# A nanobody against a HigA antidote protein, substitution by substitution

A methionine, flanked by phenylalanines and a stretch of accessible backbone, sat at the centre of this binding site. It belonged to the target, a HigA family addiction module antidote protein from the Terrabacteria group.

Target sequence: MSTERRLSPIHPGKILNEEFLVPMQVSQYRLAKEMGVDATRIHSIVKGKRAITAETALLLGRFFGNSPGFWMGLQSQYDLEVAQDRLSESYPIGTETDRSGWVQAG

Starting nanobody (VHH) sequence: QVQLQESGGGLVQAGGSLRLSCAASGSISSDNLMGWYRQAPGKEREFVAAITSRGITNYADSVKGRFTISRDNAKNTVYLQMNSLKPEDTAVYYCAVFDVSSRIRTYWGQGTQVTVSS

Predicted structure:
Amino acid sequence: MSTERRLSPIHPGKILNEEFLVPMQVSQYRLAKEMGVDATRIHSIVKGKRAITAETALLLGRFFGNSPGFWMGLQSQYDLEVAQDRLSESYPIGTETDRSGWVQAG
Amino acid sequence: QVQLQESGGGLVQAGGSLRLSCAASGSISSDNLMGWYRQAPGKEREFVAAITSRGITNYADSVKGRFTISRDNAKNTVYLQMNSLKPEDTAVYYCAVFDVSSRIRTYWGQGTQVTVSS
């Protein structure tokens, strides 16, 4: 009965929006324009439908003045947490094969 | 920790100018964003202007063309040049620093009063 569900993975687009764009009141359109990318790329990232690639991380770092590694780190952590959740659902560790714990839970 | 010290507020007649300064001290990374916010009596704090460490700026529509934000990275100091001041600019002005190096941390100044008389 453990509890890997309490902390959903946080997409880096949520961080971009809530911790950068909103506080500085930079629109997604303005960010896209300054980065030289289509506004739909920024929108998709903010909505959590698109990953931050290395190229996007470099452009974000150029605009905000922080390390591209910051953005790549957020993406890497998100990918890891999503994969961990998928593995926990498919391969519950310590629950099968012993015969009893898994069978009891059903 | 980061400490912020604002200065430059005061009383000024409409049409006048003021320059606010905010010096950040303590351990602050070069990866930071600086900004100015203001709060008038009975109103919520609102965004005024922000500047990245590389000099990219953004302004609230109500101050575009009248206010200029700038920074001196060597001194970790942000400035707000306020020209053509109006009575509606009257507020407490707060400096903010967003340290975005590894984990976002936000630091706020104590605020400086700007009063614009008509």

All structures and binding effects described here came from computation rather than measurement. Residues are numbered sequentially along each chain, not by an antibody scheme.

At the start, the binder's Leu33, Phe47 and Ala50 surrounded target Met24. The binder's CDR2 loop ran along target Phe63, Phe64 and Gly65, while CDR3 met target residues including Glu19, Phe20 and Phe70. Each variant was made from, and compared with, the current lead, meaning the best design up to that point.

## 1. Isoleucine in place of Leu33, glycine in place of Ser102

Leu33, in the binder's CDR1, rested against target Phe20 and Met24, while Ser102 in CDR3 only grazed target Phe70. Computed binding went up, and both substitutions were carried forward.

Ile33 touched target Met24 and Phe64, and Gly102 still only grazed Phe70. Binder Phe98 shifted from target Pro23 to Met24, which binder Ala50 no longer touched. Isoleucine branches nearer the backbone than leucine and may have suited this nonpolar patch, but neither substitution was tested alone.

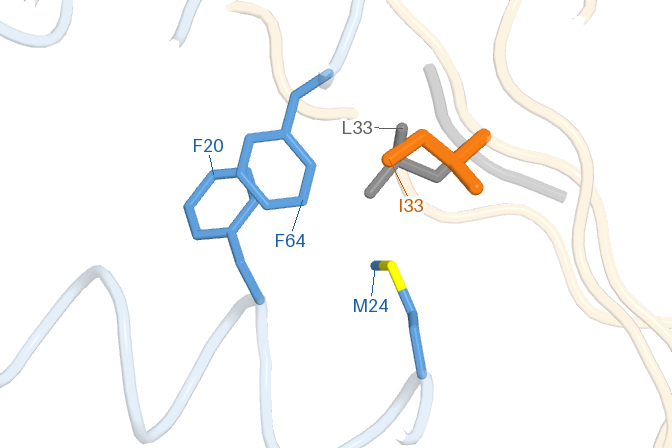
Isoleucine in place of Leu33 near target Phe20, Met24 and Phe64, with the old side chain gray, the new one orange and target residues blue. Each close-up shows one of several predicted models, with close polar atoms joined by dashes; some don't hold up in repeat predictions, and the text doesn't count them.

## 2. Serine in place of Thr52, threonine in place of Val100

The binder's Thr52, in CDR2, lay against target Phe64, and Val100, in CDR3, against target Phe20 and Asn66. This variant underperformed badly in silico.

Ser52 hardly reached Phe64, and Thr100 kept only Phe20. Binder Ile56 moved from target Phe63 to Phe64, binder Thr57 lost its backbone hydrogen bond to target Arg30, and binder Asn58 left target Val26. Each substitution removed a methyl group from a nonpolar contact, so either could have been responsible.

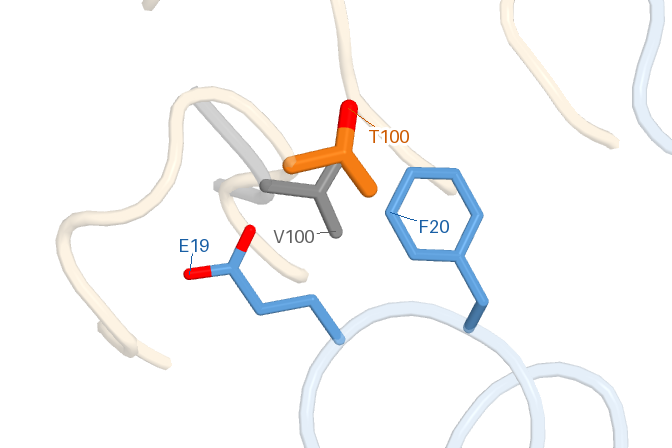
Threonine in place of Val100 near target Glu19 and Phe20, with the old binder laid onto the new pose.

## 3. Glutamine in place of Val100

Binder Val100, the neighbour of target Phe20 and Asn66, was now changed alone. By the model, the variant was far less likely to bind.

No reliable binding arrangement emerged, so new contacts could not be assigned. A long, polar amide was probably a poor replacement for compact valine beside an aromatic ring.

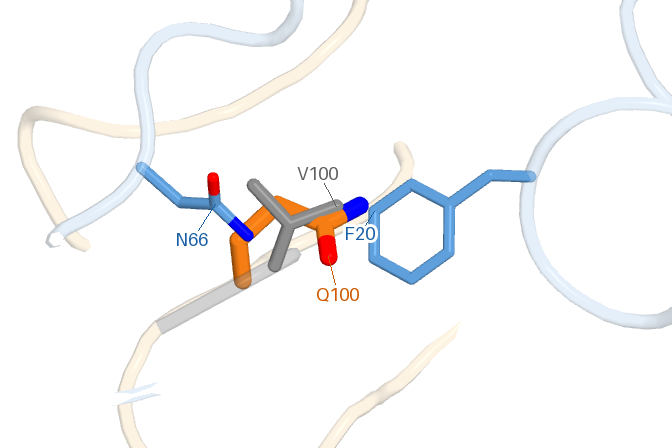
Glutamine in place of Val100, laid onto the earlier design's pose beside target Phe20 and Asn66.

## 4. Asparagine in place of Ile104

In the current lead, Ile104 of CDR3 leaned on target Glu19 and Phe20. The predicted effect of replacing it was strongly negative.

Asn104 kept Glu19 but lost Phe20. Binder Phe98 returned from target Met24 to Pro23, and binder Ala50 regained Met24. Although similar in size to isoleucine, asparagine probably lacked the hydrocarbon surface needed to cover the target's phenylalanine.

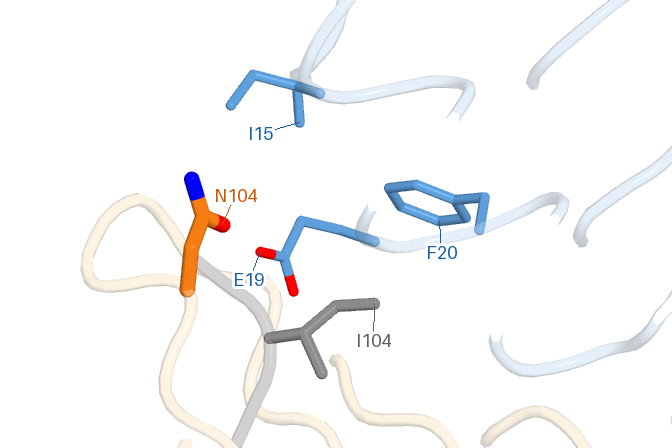
Asparagine in place of Ile104, with target Ile15, Glu19 and Phe20.

## 5. Glutamate in place of Arg103

This substitution reversed the charge of a binder CDR3 residue that had no lasting contact with the target. The variant outperformed the current lead in silico and replaced it.

Glu103 made no lasting contact either, although binder Ala50 regained target Met24. The contacts did not clearly explain the gain; an effect on loop shape or longer-range electrostatics was possible.

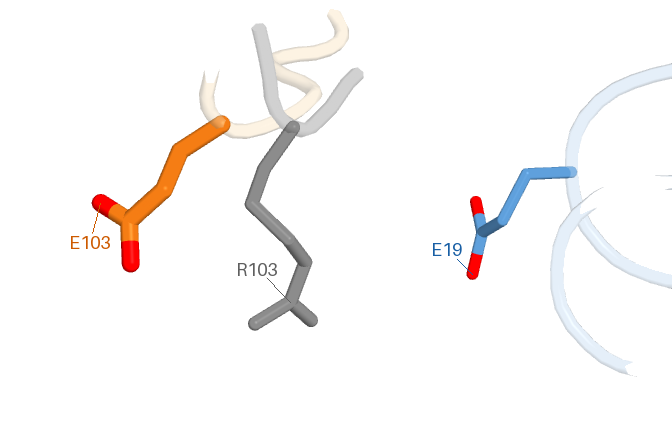
Glutamate in place of Arg103, shown with target Glu19.

## 6. Glutamine in place of Arg54, proline in place of Phe98

Arg54 in the binder's CDR2 lay over target Gly65, and Phe98 in CDR3 touched target Met24. Computed binding fell steeply.

The model could not place this variant with confidence. Proline restricts the backbone and may have distorted CDR3, but its effect could not be separated from the loss of arginine.

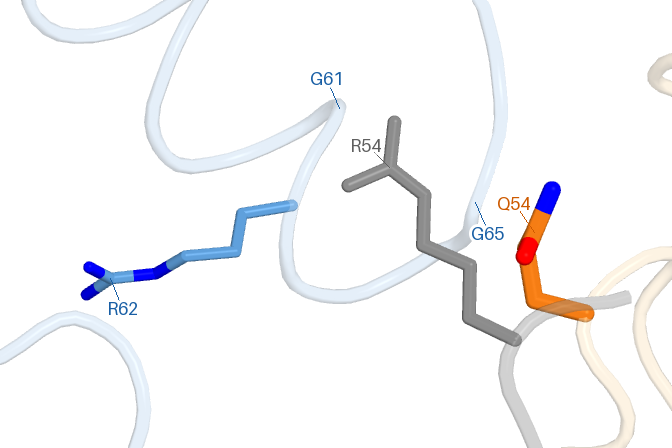
Glutamine in place of Arg54, near target Gly61, Arg62 and Gly65.

## 7. Arginine in place of Asn58

The binder's Asn58, in CDR2, hydrogen-bonded to target Arg30 and to the backbone of target Met24 and Gln25, while touching Val26. With arginine there, the model rated binding much less likely.

Arg58 kept only the Met24 bond and added contact with target Phe63. Binder Tyr37 slid from target Pro23 to Met24 and Gln25, and binder Phe47 lost Met24. Binder Ile33 lost target Phe20, which it touched in the current lead. Asparagine's short amide both donates and accepts hydrogen bonds, a role that a long, positive donor probably could not fill beside target Arg30.

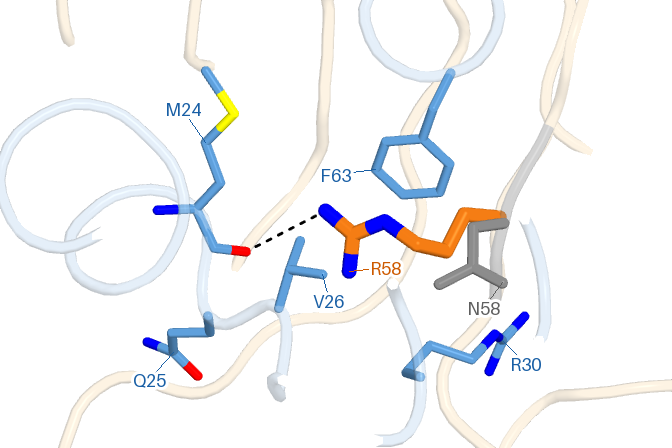
Arginine in place of Asn58 among target Met24, Gln25, Val26, Arg30 and Phe63, with the old binder laid onto the new pose.

## 8. Phenylalanine in place of Asn58

Here an aromatic ring replaced the binder amide that linked target Arg30 with the backbone of Met24 and Gln25. The variant fell far short of the current lead in silico.

Its position on the target was uncertain. Phenylalanine's side chain cannot make those hydrogen bonds, and extra nonpolar bulk apparently did not compensate.

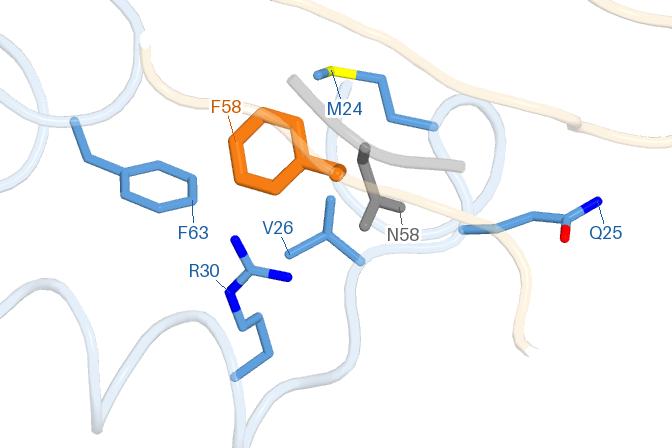
Phenylalanine in place of Asn58, with target Met24, Gln25, Val26, Arg30 and Phe63.

## 9. Histidine in place of Asn58

Histidine brought a polar ring to the same binder position, where asparagine had bonded to target Met24, Gln25 and Arg30. The predicted effect was large and negative.

His58 instead lay against target Phe63 and hydrogen-bonded to its backbone. Binder Tyr37 gained target Met24 and Gln25, but binder Phe47 and Ala50 lost Met24, and binder Ile33 lost target Phe20. The ability to hydrogen-bond seemed insufficient without asparagine's size and geometry.

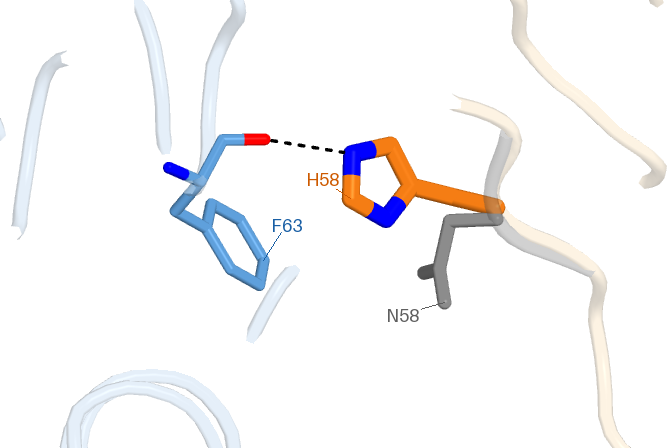
Histidine in place of Asn58 beside target Phe63, with the old binder laid onto the new pose.

## 10. Leucine in place of Ser53

In the current lead, Ser53 of CDR2 only brushed target Gly65. Leucine sent computed binding sharply down.

Leu53 found no stable partner on the target, and so small a contact change did not explain the drop. Serine had hydrogen-bonded to the Gly65 backbone in the starting design, hinting that a small polar residue suited this spot.

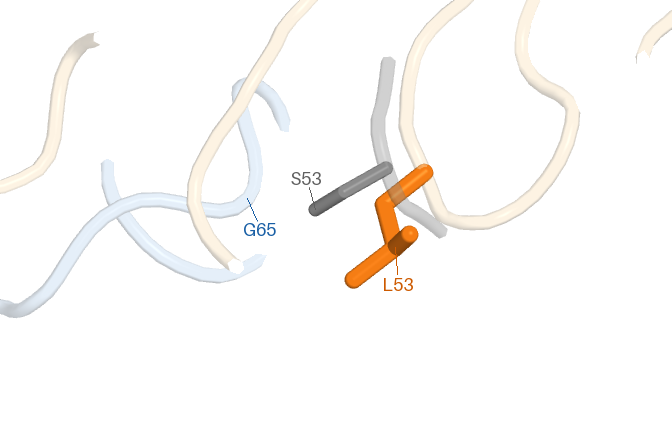
Leucine in place of Ser53, shown with target Gly65.

## 11. Serine in place of Thr52

This substitution from variant 2 was now made alone, removing a methyl group from the binder residue that touched target Phe64. Binding became far less likely, by the model.

No dependable pose was found. Threonine's methyl may have filled space against the ring or steadied CDR2, a reminder that conservative substitutions can have large predicted effects.

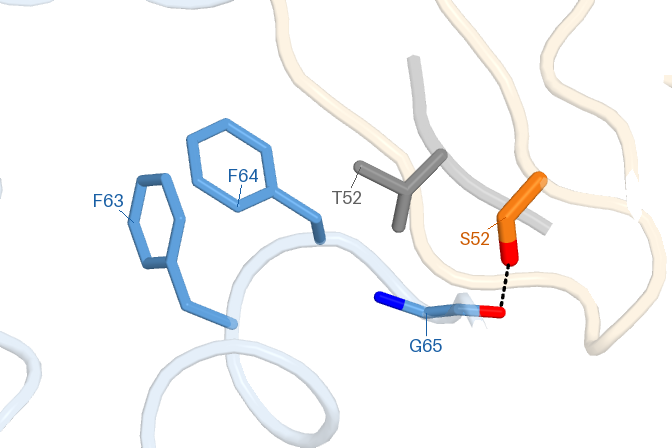
Serine in place of Thr52, near target Phe63, Phe64 and Gly65.

## 12. Tyrosine in place of Arg54, lysine in place of Asn58

Binder Arg54 covered target Gly65, while binder Asn58 engaged target Met24, Gln25, Val26 and Arg30. Together, the substitutions lowered computed binding greatly.

The model settled on no convincing complex. The result fitted the other replacements of Asn58, all larger than asparagine, although tyrosine may also have contributed.

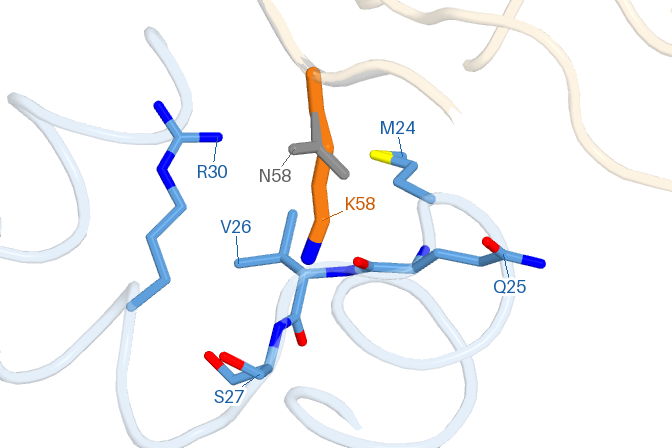
Lysine in place of Asn58, laid onto the earlier design's pose near target Met24, Gln25, Val26 and Arg30.

## 13. Histidine in place of Arg54

This time the binder's Arg54, lying across target Gly65, was the only residue changed. The variant underperformed by a wide margin in silico.

Without a trustworthy pose, the cause remained unclear. Glycine leaves the target's backbone exposed, and a long, flexible arginine may have lain along it better than a ring could. Charge may also have mattered.

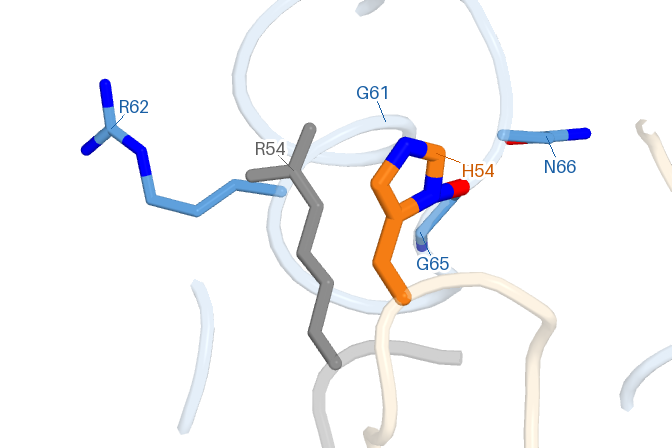
Histidine in place of Arg54, with target Gly61, Arg62, Gly65 and Asn66.

## 14. Lysine in place of Phe98

In the binder's CDR3, a flexible, positive side chain replaced the ring that rested on target Met24. The predicted effect was positive, and this variant became the current lead.

Lys98 formed a salt bridge with target Glu19 and a hydrogen bond to its backbone. Binder Ile33, Phe47 and Ala50 already covered Met24, so pairing with the acid was probably worth more than further nonpolar contact.

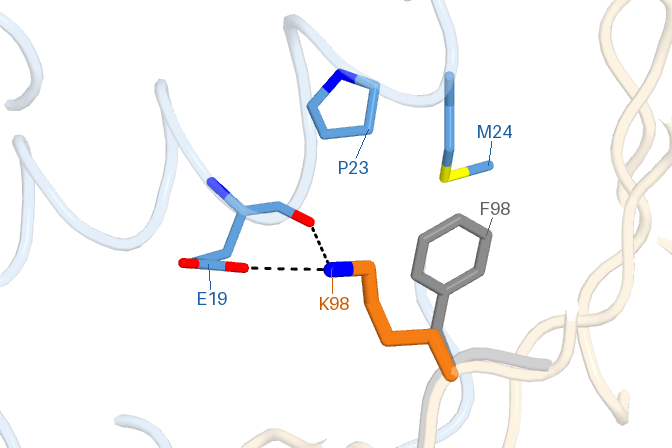
Lysine in place of Phe98, near target Glu19, Pro23 and Met24.

## 15. Arginine in place of Ile33, phenylalanine in place of Val100

Binder Ile33 touched target Phe20 and Met24. Binder Val100 touched target Phe20 and Asn66, and its backbone now hydrogen-bonded to Asn66. Computed binding dropped far below that of the current lead.

Arg33 kept Met24 and bonded to the backbone of target Glu19, while Phe100 met target Phe20 and Phe70. Binder Asp31, Phe47 and Thr52 gained contacts with target Ser67, Pro23 and the Phe64 backbone, respectively. However, binder Lys98 lost its bond to the Glu19 backbone, and binder Ile104 lost Phe20. One or both larger residues may have displaced well-placed neighbours.

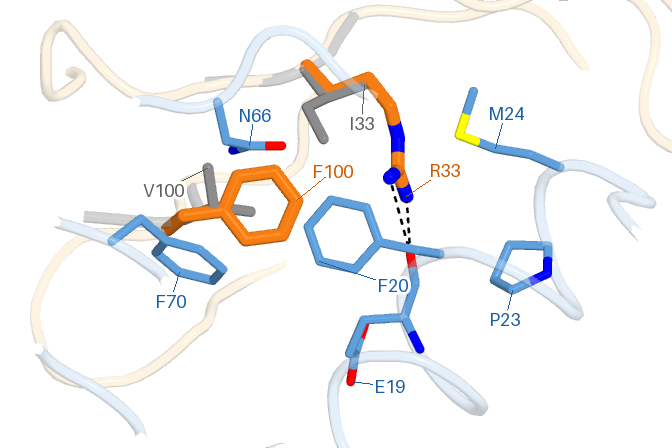
Arginine in place of Ile33 and phenylalanine in place of Val100 near target Glu19, Phe20, Met24, Asn66 and Phe70, with the old binder laid onto the new pose.

## 16. Lysine in place of Gly102, serine in place of Ile104

Binder Gly102 skimmed target Phe70, and binder Ile104 sat against target Glu19, Phe20 and Phe70. The model judged this variant much less likely to bind.

Lys102 scarcely reached Phe70, the only partner that Ser104 retained. Binder Lys98 gained target Phe20, but binder Val100 lost its backbone bond to target Asn66. Losing isoleucine's cover of Phe20 was a plausible cause, as in variant 4, though replacing glycine could also have strained the loop.

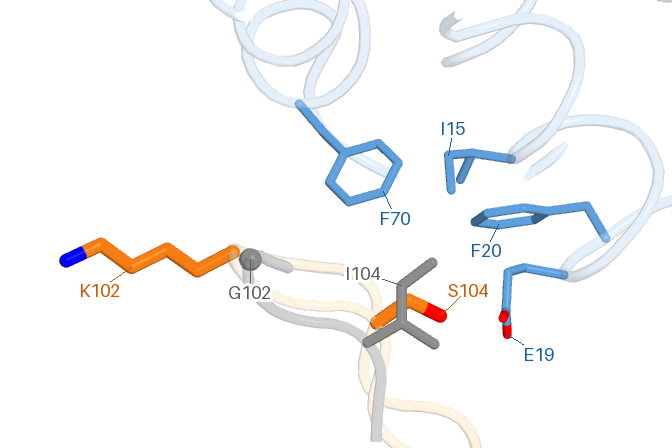
Lysine in place of Gly102 and serine in place of Ile104, with target Ile15, Glu19, Phe20 and Phe70.

## What this target wants from a binder

The best design was variant 14, which carried Ile33, Lys98, Gly102 and Glu103 and far outperformed the starting nanobody in silico.

Final sequence: QVQLQESGGGLVQAGGSLRLSCAASGSISSDNIMGWYRQAPGKEREFVAAITSRGITNYADSVKGRFTISRDNAKNTVYLQMNSLKPEDTAVYYCAVKDVSGEIRTYWGQGTQVTVSS

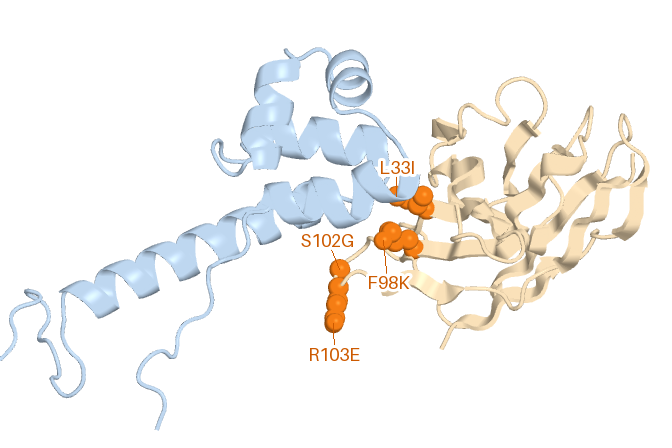
The final complex, with the target pale blue, the binder pale orange and side chains that differ from the start as orange spheres.

The predictions favored compact, branched hydrophobic residues around target Phe20, namely binder Ile33, Val100 and Ile104, with Ile33, Phe47 and Ala50 enclosing target Met24. Beside that patch, they preferred lysine at binder position 98, paired with target Glu19. Glutamate at binder position 103 also helped, for reasons the contacts left unclear.

In CDR2, the predictions favored the original residues: Thr52 against target Phe64, Ser53 and Arg54 at target Gly65, and Asn58 bridging target Arg30 and the backbone of Met24 and Gln25. They argued against polar side chains at binder positions 100 and 104, bulkier ones at 53 and 58, histidine at 54, and even the loss of a methyl group at 52.